# A nanobody against the endonuclease YncB

Let's begin with the surface that the binder covers. It centers on a short loop carrying acidic and hydrophobic side chains, with a strand on one side and a charged helix on the other. This patch belongs to YncB, an endonuclease of the thermonuclease family from the Azotobacter group.

Here is the target sequence: MIYRTSFAKPTTVRGSLLSVLLLLGNGQVRAEEIAGQVIDILDGDTLSLLTSDNWQIHVRLADIDAPEPSQPYSDKARKMLSTLALGKRATLKVQARDLAGRSVARLLIDGLDINREMVRHGAAWVDHDQDPPPAHLLPVEAEAKRERRGLWAQPKKDIVPPWVWSKTKRQPVQTVVSSCAGHTKAPNCLIRRLSWGPRDEAQY

And here is the starting nanobody: QVQLVESGGALVQPGGSLRLSCAASGFTLSGSYVRWYRQAPGKEREWVAGMRMEDGETSYEDSVKGRFTISRDDARNTVYLQMNSLKPEDTAVYYCNVYFGKEYWGQGTQVTVSS

Backbone model:
Amino acid sequence: MIYRTSFAKPTTVRGSLLSVLLLLGNGQVRAEEIAGQVIDILDGDTLSLLTSDNWQIHVRLADIDAPEPSQPYSDKARKMLSTLALGKRATLKVQARDLAGRSVARLLIDGLDINREMVRHGAAWVDHDQDPPPAHLLPVEAEAKRERRGLWAQPKKDIVPPWVWSKTKRQPVQTVVSSCAGHTKAPNCLIRRLSWGPRDEAQY
Amino acid sequence: QVQLVESGGALVQPGGSLRLSCAASGFTLSGSYVRWYRQAPGKEREWVAGMRMEDGETSYEDSVKGRFTISRDDARNTVYLQMNSLKPEDTAVYYCNVYFGKEYWGQGTQVTVSS
Repeated sequence: MIYRTSFAKPTTVRGSLLSVLLLLGNGQVRAEEIAGQVIDILDGDTLSLLTSDNWQIHVRLADIDAPEPSQPYSDKARKMLSTLALGKRATLKVQARDLAGRSVARLLIDGLDINREMVRHGAAWVDHDQDPPPAHLLPVEAEAKRERRGLWAQPKKDIVPPWVWSKTKRQPVQTVVSSCAGHTKAPNCLIRRLSWGPRDEAQY
Repeated sequence: QVQLVESGGALVQPGGSLRLSCAASGFTLSGSYVRWYRQAPGKEREWVAGMRMEDGETSYEDSVKGRFTISRDDARNTVYLQMNSLKPEDTAVYYCNVYFGKEYWGQGTQVTVSS
């Protein structure tokens, strides 16, 4: 399901879409473009953009997948995106809205494709599960791997796709229930109630 | 060593046309972004146009769309900026910029559109 974050304030979207290629007039061949300033970097593939009408747009970078917050290289990926984008004027080429209301988009700054640069620096993976796959990014990822850039220079055990990482870490496993039945001489044998994790309000 | 040499800047009347060149030496432009910036007196340098050299994708700042066209000549390792329908507000020093993980700048060429 796709919806627009700015849907609640249609006038704001109109103000920012000065480059509006009317969907009806030019046919349905052009994606929505939105201009604004990058005001916050949340992680390696998400950021906030402020339009000239002071409307804040949450952006998910299309076609790429940065390391998850608990994953190795996550802080460096966020820093790379910050270096490339924070505080700068950008154009979004919006492809979709996701279920969280984020604009799924290509980010252009001074003609530079930031999504592509994240892959080229080894700060993000190409999203291989798309159909069609983002073919223009596959060679860029291959070069980053070959040159051992960024995340590709890590030990092999740490080079794990974010979507694999999310599967192995997605569910908070309740506190491990230690069973004394398997080993009666364990010195700290303790049965713990499975519980919800202690730090559930780090940050949204 | 990398050098970028802009040329083609001149004095022109409003409505006129100019073609700027950015010739690179010591570096092949393929795989880079070639960008044009301009700086008017007393103003910050601003991006004008760019080309991703890998596939030729171009982009333009809104005020120059439809008037300016970026193109390439790979045999000469050169990128051009064709500027049509020039206005007095296009008066500036125009700079070539090459981005390939690092930035390289030329020294600029003066464009003056006199009213």

Residues are numbered sequentially along each chain, without an antibody numbering scheme. Every structure and every change in binding that we discuss is computed by a model, and none is measured.

At the start, the binder's framework residues Y37 and W47 hold the target's loop at D110, while its Y33 lies over the target's G111 and L112. In CDR2, the binder's R52, E54 and E57 form salt bridges with the target's D113, R116 and R106, respectively. In CDR3, its Y99 reaches the target's L112 and E117. This design is our first running best.

## 1. Binder positions 52 and 101

We change R to L at position 52, in CDR2, and G to L at position 101, in CDR3. The binder's R52 pairs with the target's D113 but also sits near the like charges of R106 and R116. Its G101 only grazes the target's R120.

The double variant shows improved predicted binding and becomes the running best.

The binder's L52 just brushes the target's R116, while L101 rests against the target's R120, H121 and R149. Nearby, the binder's E54 and F100 gain contact with the target's R120, and Y99 moves its hydrogen bond from the target's E117 to H121. The binder's E57 loses its salt bridge. Relief of charge repulsion and added packing could both help, but this trial cannot separate them.

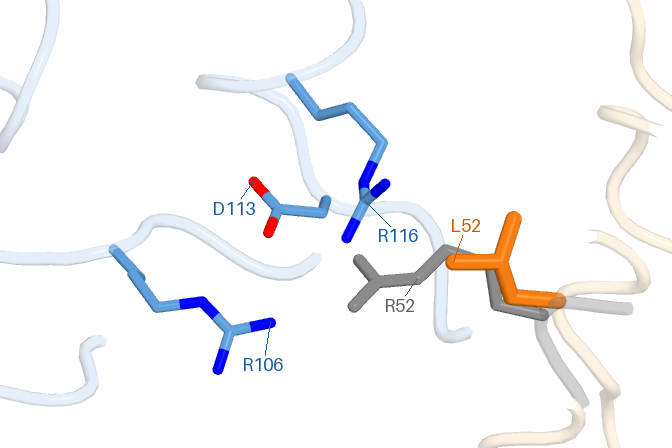
R to L at binder position 52 is shown with the target's R106, D113 and R116, with the old side chain gray, the new one orange and target residues blue. Only one of the repeated predictions is pictured each time, with dashes for its possible hydrogen bonds; the description keeps to bonds found in a majority of the models.

## 2. Binder positions 59 and 101

Next come S to Y at position 59, in CDR2, and L to W at position 101. The binder's S59 lightly touches the target's G111, and L101 lies against the target's R120, H121 and R149.

With both mutations in place, predicted binding is far weaker than for the running best.

The model cannot place this binder reliably, so we have no new contacts to read. Either large ring might crowd the interface, and we cannot say which is responsible.

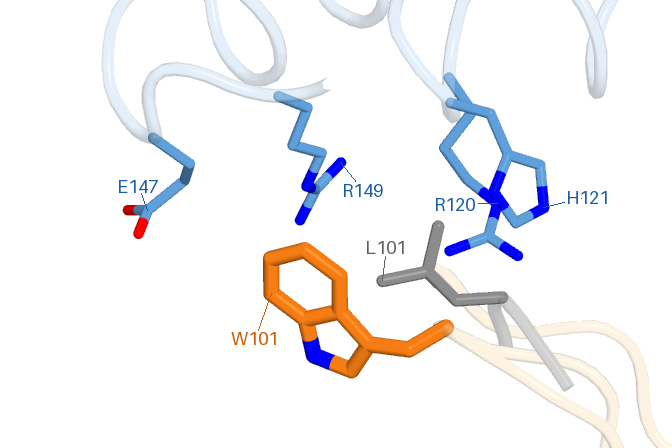
L to W at binder position 101 is shown with the target's R120, H121, E147 and R149.

## 3. Binder position 101

Now we try L to Y at position 101 alone, replacing the leucine that meets the target's R120, H121 and R149.

When introduced into this binder, tyrosine greatly impairs predicted binding.

Again, no dependable arrangement of the complex emerges. Aromatic rings often stack well on arginine, but perhaps a long ring with a polar tip cannot fit where leucine does.

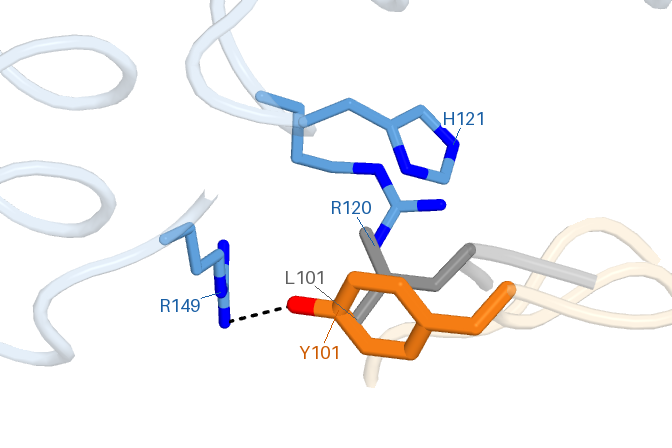
L to Y at binder position 101 is shown with the target's R120, H121 and R149.

## 4. Binder position 55

In CDR2, we change D to Q at position 55. The aspartate makes only a glancing contact with the target's R116.

The glutamine variant shows reduced binding in the prediction, so we keep aspartate.

The binder's Q55 skims the target's R116 and H136 without engaging either firmly. A negative charge can attract an arginine even without a close salt bridge, and losing that attraction is a plausible cost.

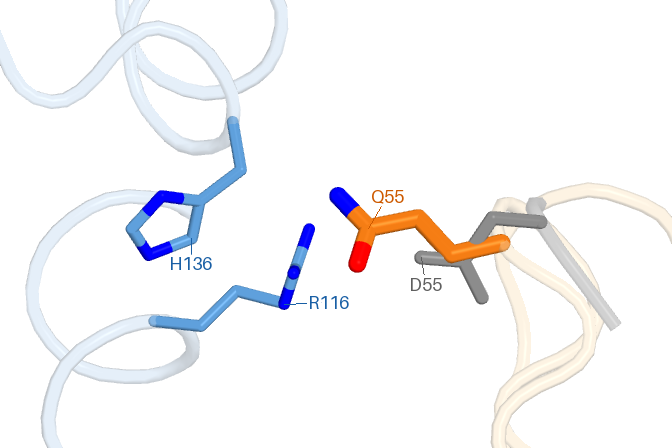
D to Q at binder position 55 is shown with the target's R116 and H136.

## 5. Binder positions 52 and 99

Here we combine L to F at position 52 with Y to R at position 99. The binder's L52 brushes the target's R116. Its Y99 sits against the target's L112 and E117 and hydrogen-bonds to H121.

With this pair in place, binding is expected to be much weaker than for the running best.

The binder's placement becomes uncertain. Arginine gives up an aromatic surface and adds positive charge near an arginine-rich helix, while phenylalanine adds bulk, so either could be the cause.

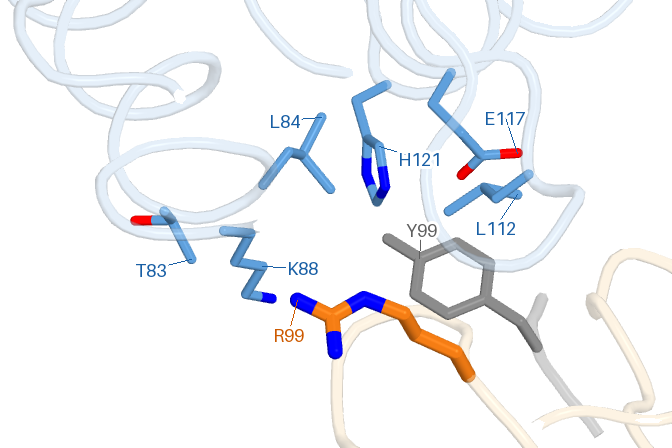
Y to R at binder position 99 is shown with target residues including L84, L112, E117 and H121.

## 6. Binder position 101

The mutation is L to F at position 101, where leucine nestles against the target's R120, H121 and R149.

In this binder, phenylalanine impairs modelled binding, and leucine stays.

The ring reaches the same target residues, and the binder's E57 even regains its salt bridge with the target's R106. The contacts therefore don't explain the loss, though a flat ring may fit less snugly. The penalty is smaller than for tyrosine, suggesting that the hydroxyl adds a cost of its own.

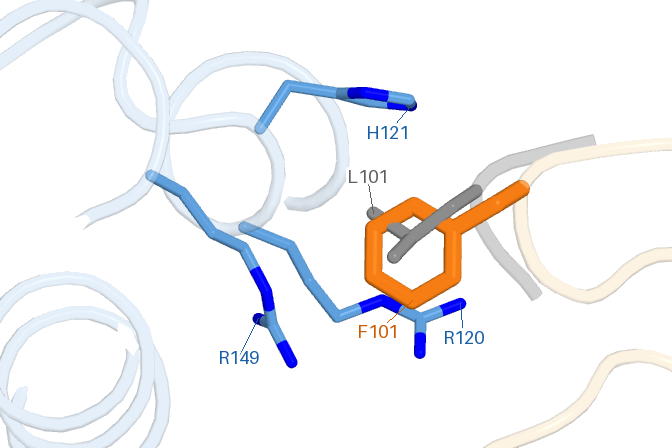
L to F at binder position 101 is shown with the target's R120, H121 and R149.

## 7. Binder positions 54 and 59

We pair E to I at position 54 with S to Q at position 59. The binder's E54 forms salt bridges with the target's R116 and R120, while S59 grazes the target's G111.

This variant shows sharply reduced predicted binding.

The binder's Q59 now presses on the target's G111, but I54 finds no lasting partner. Losing the salt bridges is an appealing explanation, although the change at position 59 could contribute as well.

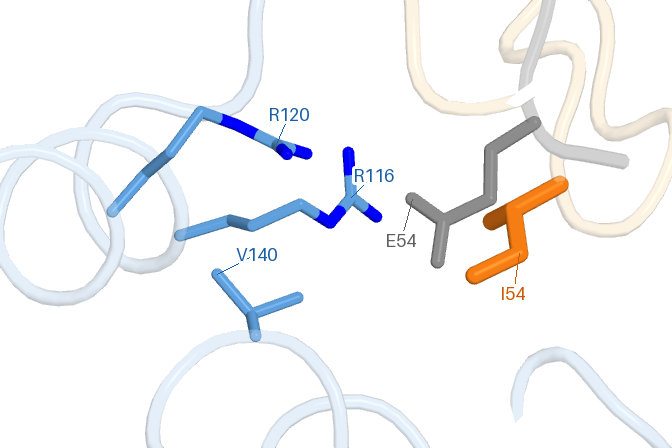
E to I at binder position 54 is shown with the target's R116, R120 and V140.

## 8. Binder position 35

Moving to CDR1, we change R to I at position 35. This arginine donates a hydrogen bond to the backbone of the target's D110.

With isoleucine in place, computed binding is far weaker than for the running best.

The model no longer settles on a trustworthy complex. Isoleucine is shorter, uncharged and unable to donate that bond, so it probably suits this acidic part of the loop poorly.

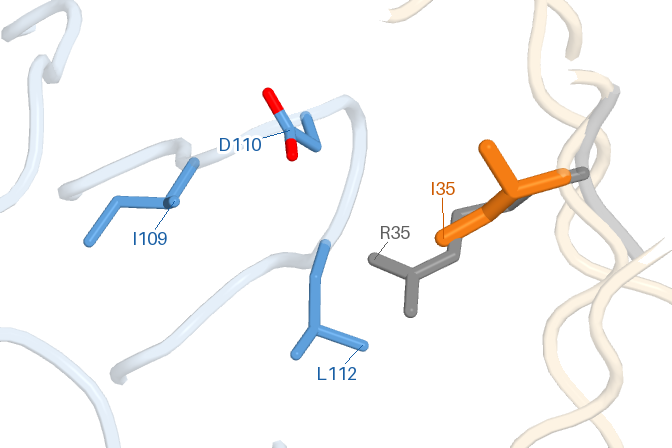
R to I at binder position 35, laid onto the earlier design's pose, is shown with the target's I109, D110 and L112.

## 9. Binder position 101

Consider L to S at position 101, which puts a small polar side chain where leucine contacts the target's R120, H121 and R149.

Serine is predicted to impair binding severely.

We get no reliable docking to inspect. Arginine and histidine offer flat faces and carbon-rich stems as well as polar groups, and serine probably has too little nonpolar surface to cover them.

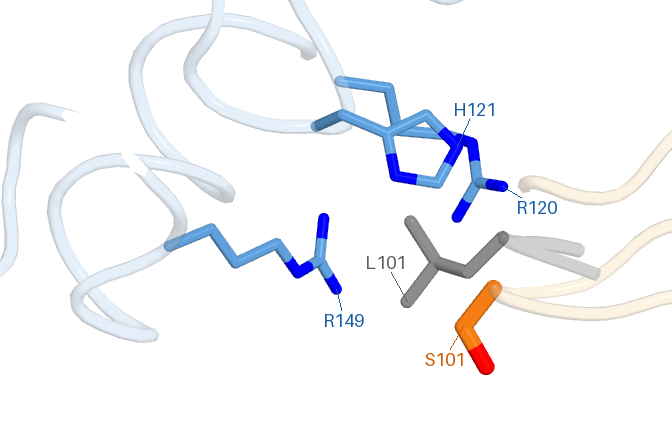
L to S at binder position 101 is shown with the target's R120, H121 and R149.

## 10. Binder position 32

In CDR1, we change S to A at position 32. The serine has no consistent contact with the target.

The alanine variant shows improved predicted binding and becomes the running best, joining L52 and L101.

Alanine makes no lasting contact either, so the interface offers no direct explanation. It might favor a useful shape of CDR1, but that is conjecture.

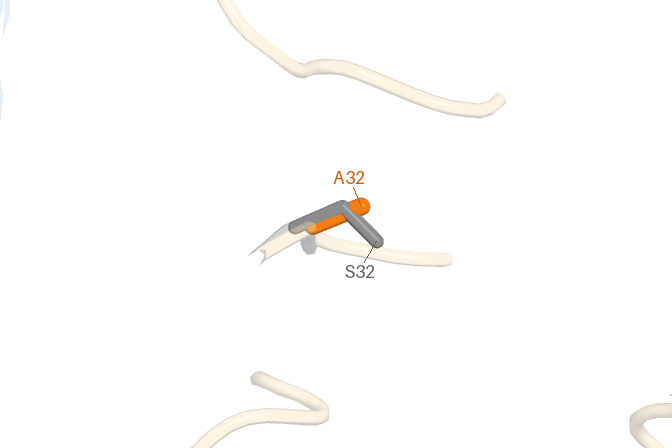
S to A at binder position 32 is shown, with no target residue close enough to be drawn.

## 11. Binder position 101

Now we make L to V at position 101, shortening the side chain that lies on the target's R120, H121 and R149.

With valine in place, predicted binding is weaker than for the running best.

Valine keeps the same partners. Being one carbon smaller and branched nearer the backbone, it likely covers them less fully, while retaining the nonpolar character that serine lacks.

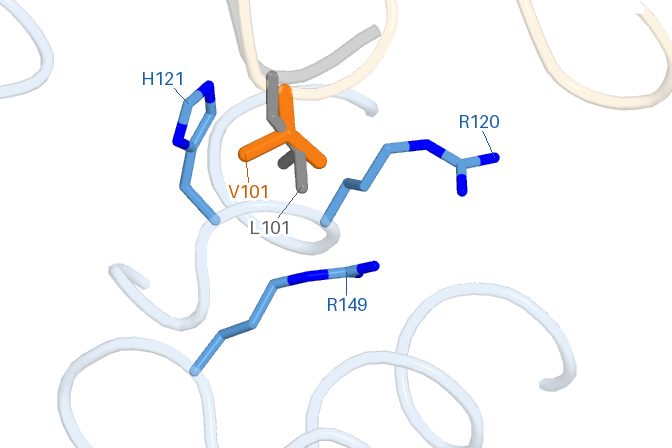
L to V at binder position 101 is shown with the target's R120, H121 and R149.

## 12. Binder position 101

We revisit L to F at position 101, this time with A32 in the binder. Leucine still contacts the target's R120, H121 and R149.

Introduced into this background, phenylalanine again impairs predicted binding.

The ring meets the same residues, but the binder's E54 loses its salt bridge with the target's R120. That loss does not appear in trial 6, so a poorer fit of the ring is the likelier common cause.

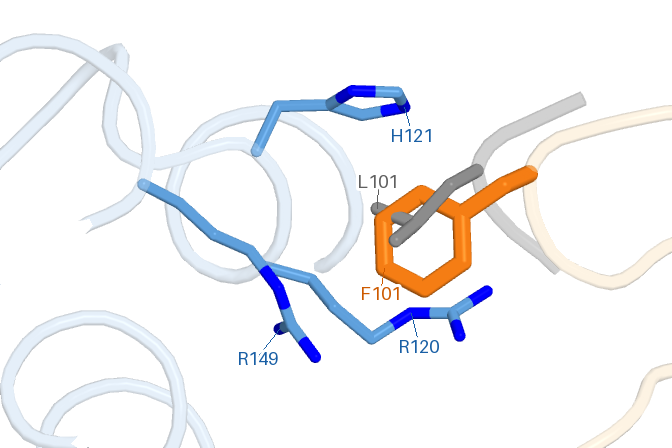
L to F at binder position 101 is shown beside the target's R120, H121 and R149.

## 13. Binder position 33

Back in CDR1, we change Y to R at position 33. The tyrosine lies across the target's G111, L112 and E117 and hydrogen-bonds to the backbone of D113.

The arginine variant shows greatly reduced binding in the model.

Its position on the target is too uncertain to interpret. Although the target's D113 and E117 are acidic, a long cation may sit badly against hydrophobic L112 and near positive R116.

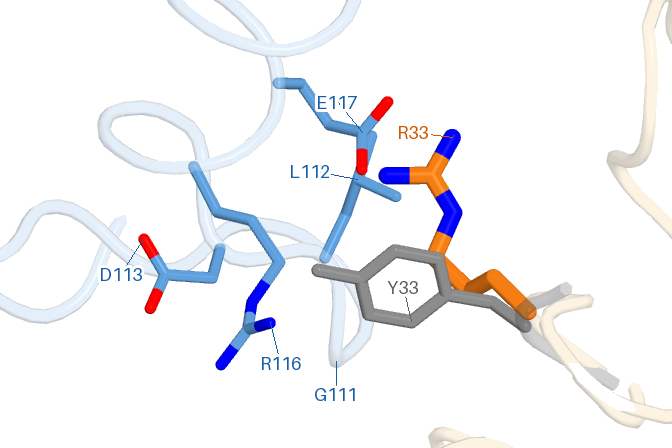
R in place of Y at binder position 33, laid onto the earlier design's pose, is shown with the target's G111, L112, D113, R116 and E117.

## 14. Binder position 59

Here the mutation is S to P at position 59, where serine makes slight contact with the target's G111.

With proline in place, expected binding is far weaker than for the running best.

Proline sits more closely against the target's G111, but the neighboring contacts rearrange. The binder's Y33 trades its backbone bond with the target's D113 for bonds to D110 and G111, and leaves E117. The binder's R35 loses its bond to the target's D110. Proline restricts the backbone and removes an amide hydrogen, which may disturb how the binder cradles this loop.

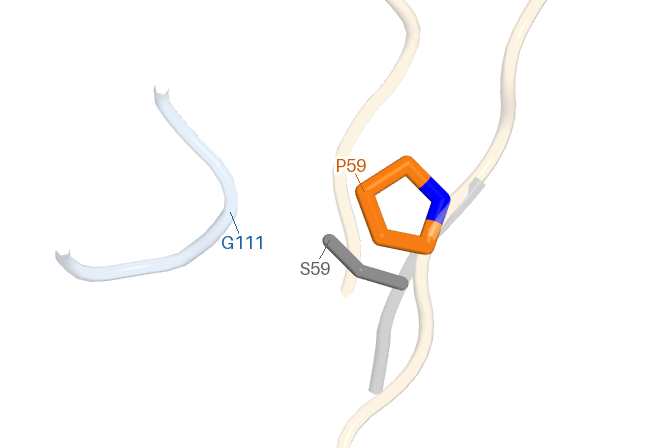
S to P at binder position 59 is shown with the target's G111.

## 15. Binder position 33

We change Y to T at position 33. The tyrosine covers the target's G111, L112 and E117, with a hydrogen bond to the backbone of D113.

When introduced into this binder, threonine improves predicted binding, giving us a new running best.

Threonine itself touches only the target's L112. Around it, the backbone of the binder's G31 gains a hydrogen bond to the target's R120, R35 settles against the target's D110, and L52 shifts from the target's R116 to D113. A compact, neutral side chain may let the surfaces seat better than either tyrosine or arginine allows.

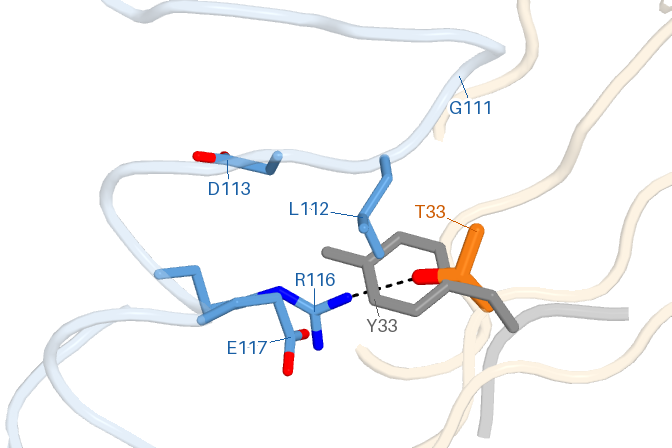
Y to T at binder position 33 is shown with the target's G111, L112, D113, R116 and E117.

## 16. Binder positions 35 and 101

We combine R to F at position 35 with L to D at position 101. The binder's R35 rests on the target's D110, and L101 on the target's R120, H121 and R149.

The double variant shows much reduced predicted binding, and neither mutation is kept.

No credible complex is found. Aspartate might seem a natural partner for arginines, but it removes nonpolar surface, while phenylalanine removes the positive charge beside the target's D110. Earlier substitutions at each position fare poorly alone, so both are suspects.

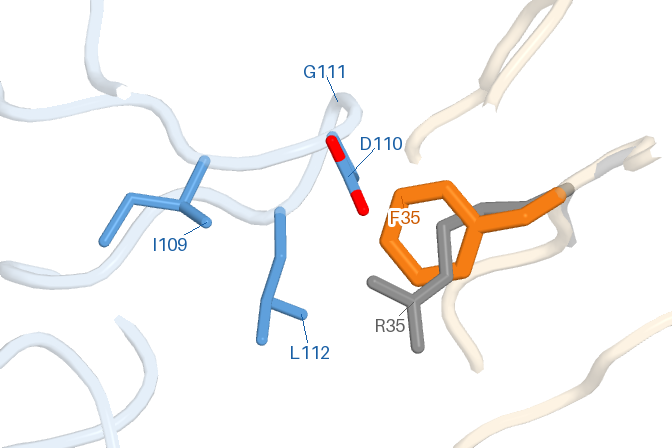
R to F at binder position 35, laid onto the earlier design's pose, is shown with the target's I109, D110, G111 and L112.

## What this target wants

The best design overall comes from trial 15. It carries S to A at position 32, Y to T at position 33, R to L at position 52 and G to L at position 101. Its interface is modelled with confidence, and its predicted binding is far stronger than at the start.

Here is its sequence: QVQLVESGGALVQPGGSLRLSCAASGFTLSGATVRWYRQAPGKEREWVAGMLMEDGETSYEDSVKGRFTISRDDARNTVYLQMNSLKPEDTAVYYCNVYFLKEYWGQGTQVTVSS

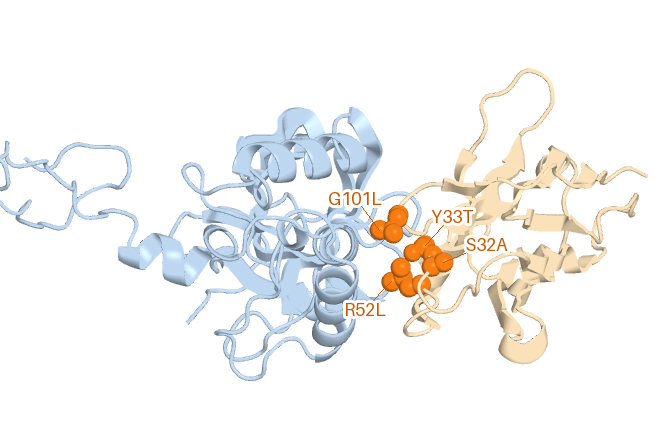
The whole final complex is shown with the target pale blue, the binder pale orange and side chains that differ from the start as orange spheres.

At the target's loop, the predictions favor keeping the binder's R35 against D110, alongside Y37 and W47, which hold that residue but are never varied. They favor compact threonine at binder position 33, against the target's L112, and alanine at position 32 for reasons that remain unclear.

Along the target's helix, they favor a medium-sized aliphatic side chain at binder position 101, with leucine the best of those tried against R120, H121 and R149. The binder's Y99 and F100 add aromatic packing beside it.

Facing the target's basic residues, the favored CDR2 is acidic. The binder's E54 pairs with the target's R116 and R120, despite nearby E143, and its E57 with the target's K93 and R106, though E57 is untested. Aspartate is preferred to glutamine at position 55. Neutral L52 belongs to the best design, but neither it nor E54 is tested alone.

The predictions argue against aromatic, polar or undersized side chains at binder position 101, arginine at 33, a hydrophobic replacement for R35, and proline at 59. Overall, they favor matched charges around closely fitted, modestly sized side chains.